Interviewer: What is the target?

Designer: Enhancer of rudimentary, a protein from Mucorales fungi.

Interviewer: And the site, given these sequences?

Target: MGNHTILLLQAHPGQSSRTYFDFPTESEAMDHIAGLYEVRLAKENPNAGQVQYRAEDLFRFIDTYKEFVALVFDPNALTYQPRDKDWIKDRLIAHFSGQQAEELPPVNQQPRYNSSHHQRRRRH

Starting nanobody: QVQLQESGGGLVQAGGSLRLSCVASGRTFKRFAAVWFRQAPGKERKFVAAIVSSGTEYAESVKGRFTISRDNAKNTVHLQMNSLKPEDTAVYYCHSGAYASGTYYWGKGTQVTVSS

In silico complex, binder last:
Amino acid sequence: MGNHTILLLQAHPGQSSRTYFDFPTESEAMDHIAGLYEVRLAKENPNAGQVQYRAEDLFRFIDTYKEFVALVFDPNALTYQPRDKDWIKDRLIAHFSGQQAEELPPVNQQPRYNSSHHQRRRRH
Amino acid sequence: QVQLQESGGGLVQAGGSLRLSCVASGRTFKRFAAVWFRQAPGKERKFVAAIVSSGTEYAESVKGRFTISRDNAKNTVHLQMNSLKPEDTAVYYCHSGAYASGTYYWGKGTQVTVSS
């Protein structure tokens, strides 16, 4: 369960570049923001086998936008609260940290743990 | 770990249509950007189309002819290719990068050949 979030984006000064996206949760809005940058990186690096970036690179991408605002529903006030680029950057840091915590253990690590020193065979 | 499997390629005459599919396993497409690239013989890999949430983007050379879509229930991304031309002949690759997990995958590709 997360707060409904609306992203209001304007890439350049022309009003035709204004757009919006809405999401059931803040987490999905953060995924969308990362996805926008990841598409940009993929287009700029079409022959790279892998593309990685630091949070600071994503933040610079966000800073190129004329407008980049999140409207986040506050269930206590029953209103949408506007959040600026700095708030969004802080939420992205938290979001990335949460995604790293969800990473599954490597499947191929059993041989290193269960070779000639099997933990289950250490009957004490 | 995400594994990508492209399908739907083949031989088709100019003006024809094909529908490519990319199925992910391991993690779901609903949280990832998905991108189609293509590589013609002797050429660099080039961007074709991307989907991020409900937003889409296309290379100018395919705009109006190709449509990217996502089926989250089947964890699949599609590329509908209409009005195919011989210059669309290429191996088509599905790409899905996952920023926070450090996991990046290309599929093996599917060959599309458009005869004149």

Designer: The nanobody lies across a helix spanning target D31 to K43, the following loop, and F96 on another helix. Numbering is sequential along each chain, without an antibody scheme. All structures and outcomes here are computed predictions, not measurements.

Interviewer: What does V52N with Y104E do?

Designer: Computed binding drops sharply. V52 in CDR2 rests against target H32, G35 and V39, and Y104 in CDR3 against target V51. The mutant has no reliable pose, so neither mutation can be singled out.

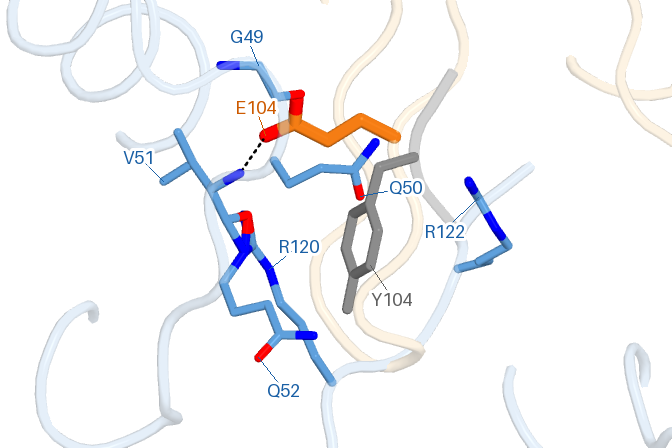
Y104E near target Q50, V51 and Q52, with the old side chain gray, the new one orange and the target blue. Only one of the repeated predictions is pictured each time, with dashes for its possible hydrogen bonds; a bond that most other predictions lack is treated as absent in the text.

Interviewer: What about R31P with V52G?

Designer: Predicted binding is greatly reduced, with no trustworthy pose. Proline cannot keep the salt bridge from CDR1's R31 to target D31 or its hydrogen bond to target S27, and glycine leaves no side chain against the helix. Either could matter.

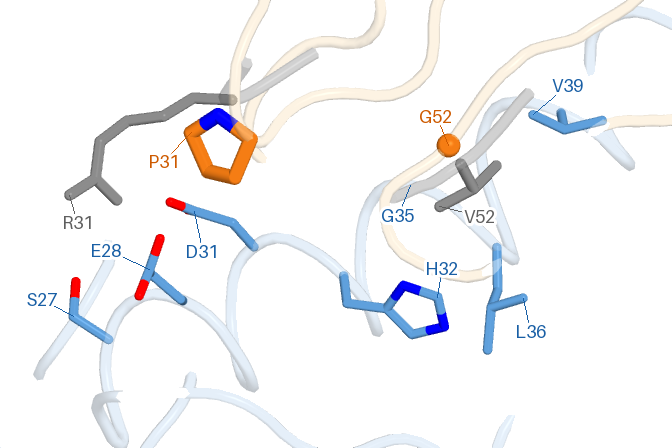
R31P and V52G near target S27, D31, H32 and G35.

Interviewer: And V35E, in CDR1?

Designer: Predicted binding is essentially unchanged. Valine grazes target V39 and A42, while glutamate leans on V39 without finding a charged partner. The parent stays.

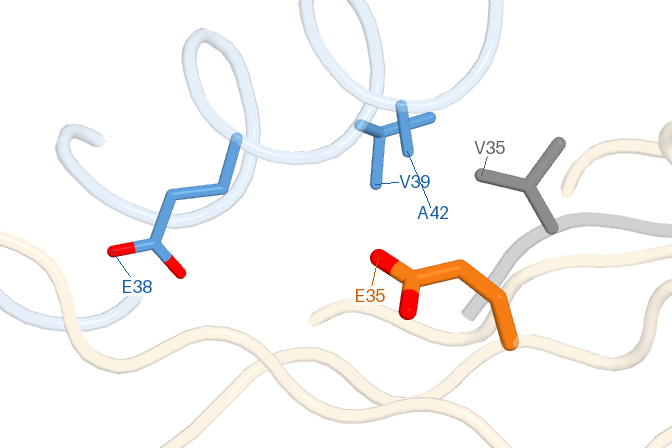
V35E beside target E38, V39 and A42.

Interviewer: Suppose we combine G55D, S101R and Y104S.

Designer: Computed binding goes up, and this becomes the parent. The pose shifts, and S104 hydrogen-bonds to the backbone of target V51, including a main-chain pairing. D55 in CDR2 meets target F21, while R101 in CDR3 makes only glancing contact. A smaller residue at 104 may let the backbones approach, but the credit belongs to the group.

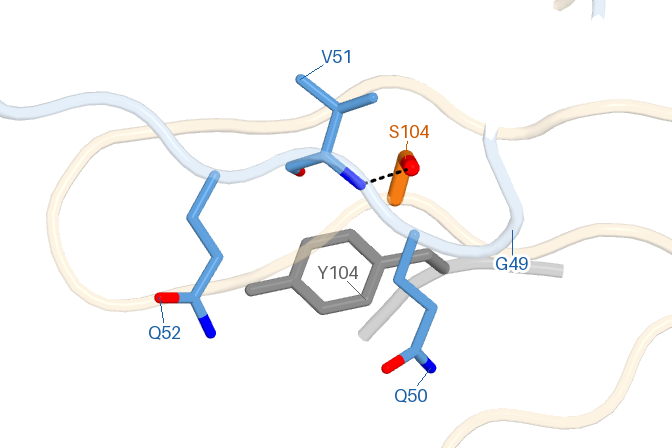
Y104S beside target Q50, V51 and Q52.

Interviewer: How does F32N with E57K fare?

Designer: It is much less likely to bind, by the model. F32 in CDR1 only brushes the target, but E57 in CDR2 has a salt bridge to target K43. Neither replacement holds a contact, and the pose moves. Charge reversal is a plausible cause.

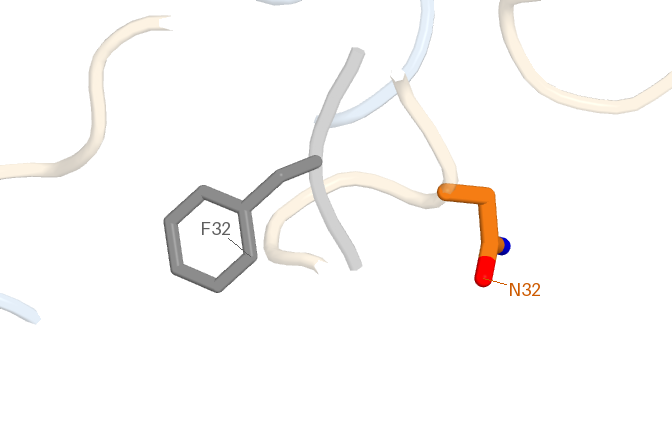
F32N, with the old binder laid onto the new pose and no target residue close enough to draw.

Interviewer: Take V35A, S53I and A100M together.

Designer: Predicted affinity is about the same. A35 loses a faint contact. In CDR2, I53 trades serine's hydrogen bond to target H32 for packing against target F23, D31 and H32. In CDR3, M100 keeps alanine's contact with target F96 and adds target Y53 to A55. Gains and losses may cancel.

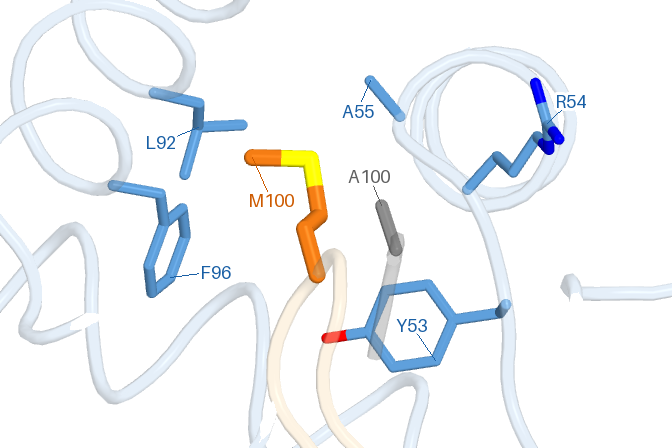
A100M near target Y53, R54, A55 and F96.

Interviewer: And S53Y alone?

Designer: Predicted affinity is lower. Tyrosine lies against target F23 and H32 but gives up serine's hydrogen bond to H32. Isoleucine also lost that bond, with no net cost in its combination, so the ring's bulk may contribute.

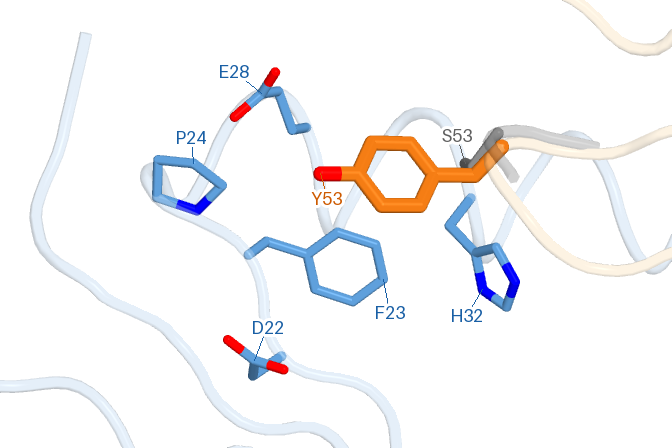
S53Y near target F23, E28 and H32.

Interviewer: What happens with V52N by itself?

Designer: Predicted binding is improved, and the mutation joins the parent. Asparagine keeps valine's contacts with target H32 and G35, and its amide adds hydrogen bonds to H32, including its backbone. That casts suspicion on Y104E in the earlier pairing, although the parent differed.

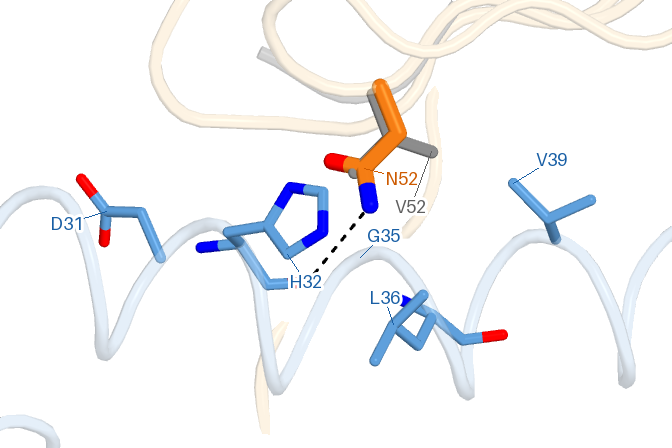
V52N beside target H32, G35 and V39.

Interviewer: What about G102V, in CDR3?

Designer: Computed binding holds level. Glycine skims target Q52, whereas valine touches target E103, and binder R31 gains a salt bridge to target E102. These additions bring no evident benefit.

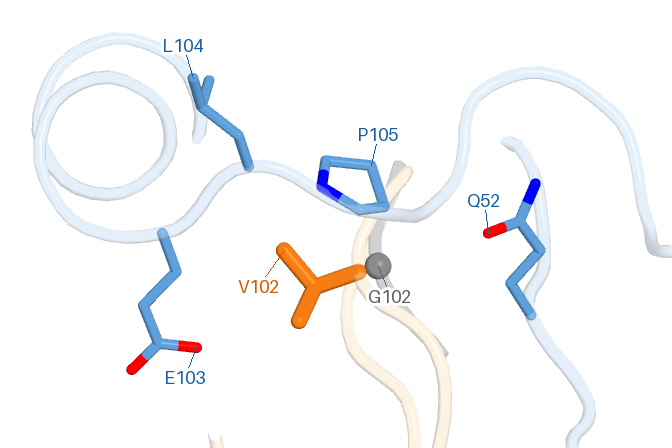
G102V near target Q52 and E103.

Interviewer: And E57R with S104L?

Designer: Computed binding goes down steeply, and the pose shifts. R57 loses the salt bridge to target K43, while L104 touches target Q50 instead of bonding to V51's backbone. Binder N52 also loses a hydrogen bond to target H32. Either mutation could be responsible.

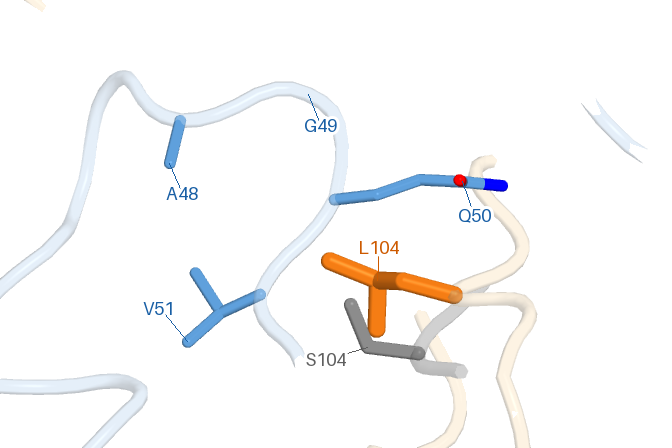
S104L near target G49, Q50 and V51.

Interviewer: How about A100V with S104T?

Designer: Predicted binding is effectively unchanged. V100 adds contact with target Y53 to A55 alongside F96. T104, another small hydroxyl residue, keeps a hydrogen bond to target V51's backbone, though the main-chain pairing goes.

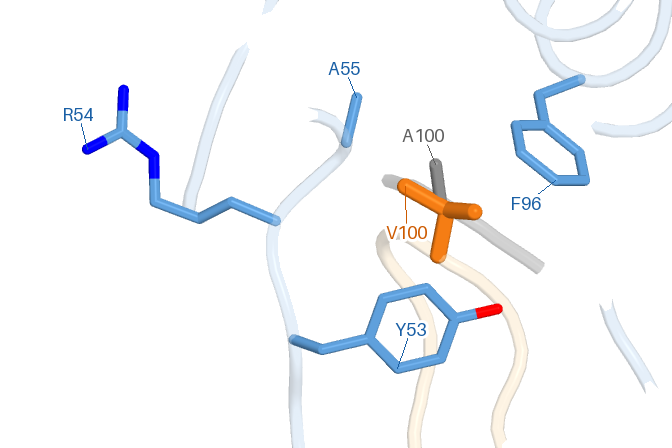
A100V near target Y53, A55 and F96.

Interviewer: Consider R31M, A33G and D55R.

Designer: Predicted affinity is far lower. M31 gives up the salt bridge to target D31 and touches target Q99. G33, also in CDR1, loses alanine's contact with target G35. R55 keeps target F21 and reaches H32, but binder S53's hydrogen bond there disappears. The losses probably add up.

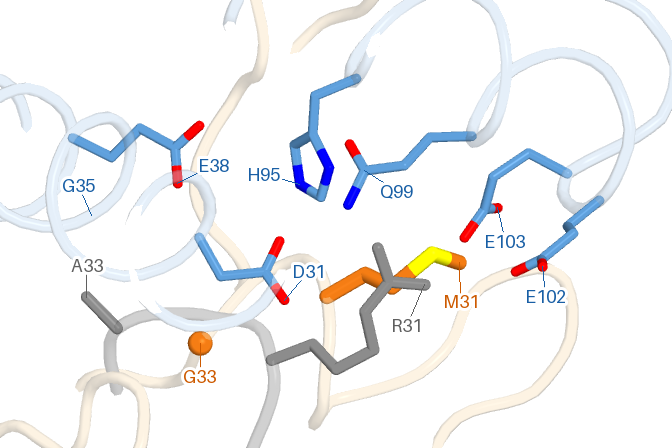
R31M and A33G near target D31, G35 and Q99.

Interviewer: What do G97P and A100F do?

Designer: The mutant is more likely to bind, by the model, and becomes the parent. In CDR3, P97 sits against target E38 and A42, where glycine only grazed E38. F100 extends from target F96 to Y53 and A55, with a backbone hydrogen bond to Y53. Proline may stiffen the loop while the ring covers a hydrophobic patch, but their effects are not separated.

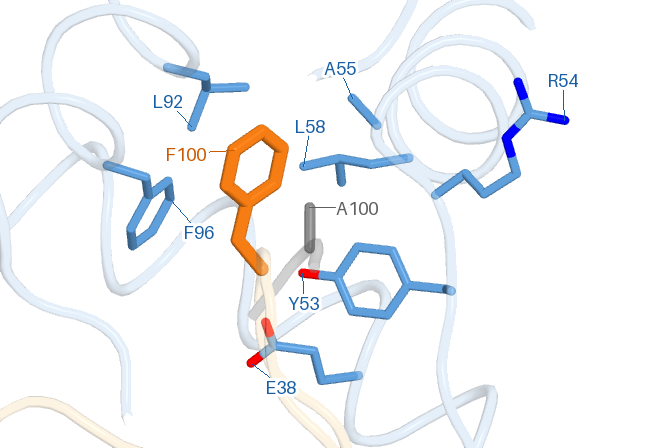
A100F among target Y53, A55, L92 and F96.

Interviewer: And P97A, T103Q and S104D?

Designer: Predicted binding is reduced, with a shifted pose. A97 loses proline's packing, and Q103 loses threonine's hydrogen bond to target V51's backbone and its close contact with target Q52. D104 still bonds to V51, without the main-chain pairing. CDR3 seems to loosen in several places.

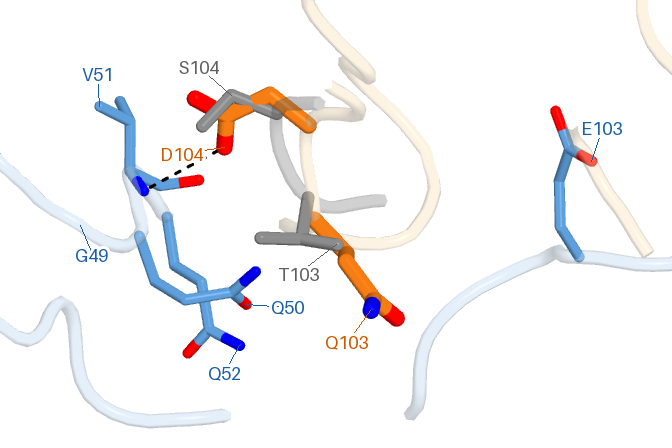
T103Q and S104D along target Q50, V51 and Q52.

Interviewer: What about A98W, Y99W and Y105S, all in CDR3?

Designer: Computed binding falls a long way. A98 nestles against target V51 and Y53, which tryptophan only brushes as the pose moves. The other replacements lose the tyrosines' light contacts. Tryptophan may be too large at 98, though it is not isolated.

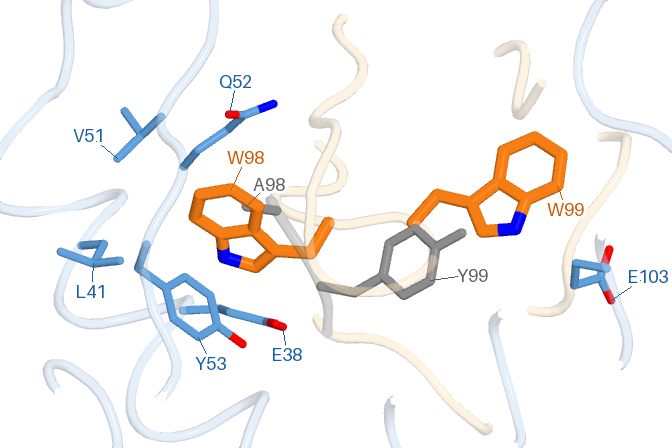
A98W and Y99W near target E38, V51 and Y53, with the old binder laid onto the new pose.

Interviewer: And R27K, in CDR1?

Designer: Predicted affinity stays about the same. The pose shifts and lysine loses arginine's salt bridge to target E102, suggesting that this bridge contributes little.

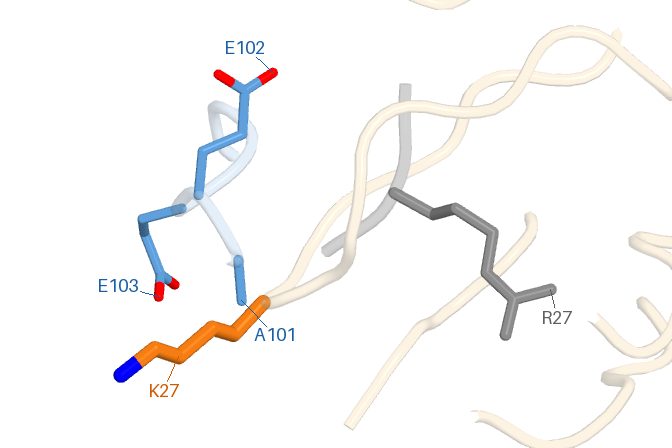
R27K near target E102 and E103, with the old binder laid onto the new pose.

Interviewer: How do N52D, P97E and G102L fare?

Designer: Predicted binding is heavily reduced, and no dependable pose emerges. Aspartate lacks the hydrogen-bond donor of the amide beside target H32, glutamate puts negative charge where proline met target E38, and leucine adds bulk near target V51 and Q52. Any could contribute.

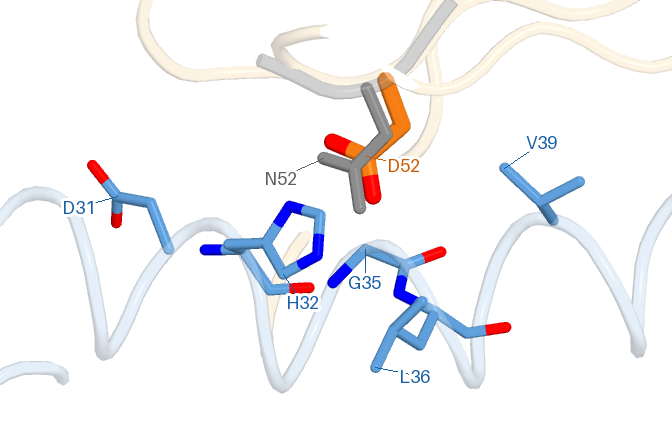
N52D near target D31, H32 and G35.

Interviewer: Which design is best overall?

Designer: The one carrying V52N, G55D, G97P, A100F, S101R and Y104S. Its predicted binding is much improved over the start, with a confidently modelled interface.

Final nanobody: QVQLQESGGGLVQAGGSLRLSCVASGRTFKRFAAVWFRQAPGKERKFVAAINSSDTEYAESVKGRFTISRDNAKNTVHLQMNSLKPEDTAVYYCHSPAYFRGTSYWGKGTQVTVSS

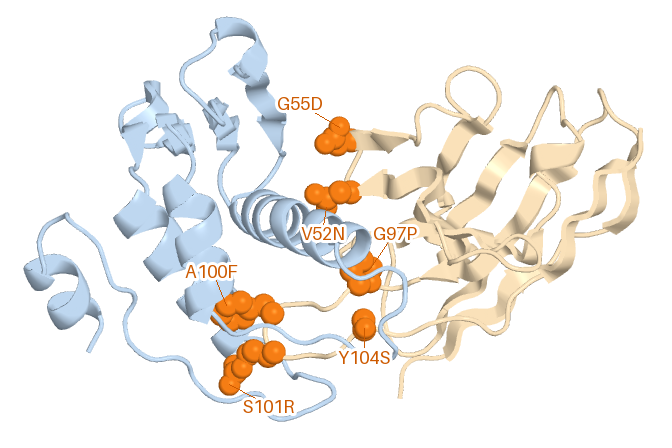
The final complex, with the target pale blue, the binder pale orange and changed side chains as orange spheres.

Interviewer: So what does this target want?

Designer: Along the helix, the predictions favor asparagine at binder 52, the only gain isolated to one mutation, and serine at 53, both hydrogen-bonding to target H32. They also favor keeping binder R31 opposite target D31 and binder E57 opposite target K43. Framework residues F37, R45, F47 and W106 hold the helix's end and the following loop, though none is varied.

In CDR3, the favored pattern is proline at 97 against the helix, alanine at 98, phenylalanine at 100 against target Y53 and F96, and small hydroxyl residues at 103 and 104 bonding to target V51's backbone.

The predictions argue against tyrosine at binder 53 and, from combined mutations only, against positive charge at 57, losing arginine at 31, glycine or aspartate at 52, tryptophan at 98, and leucine or an acid at 104.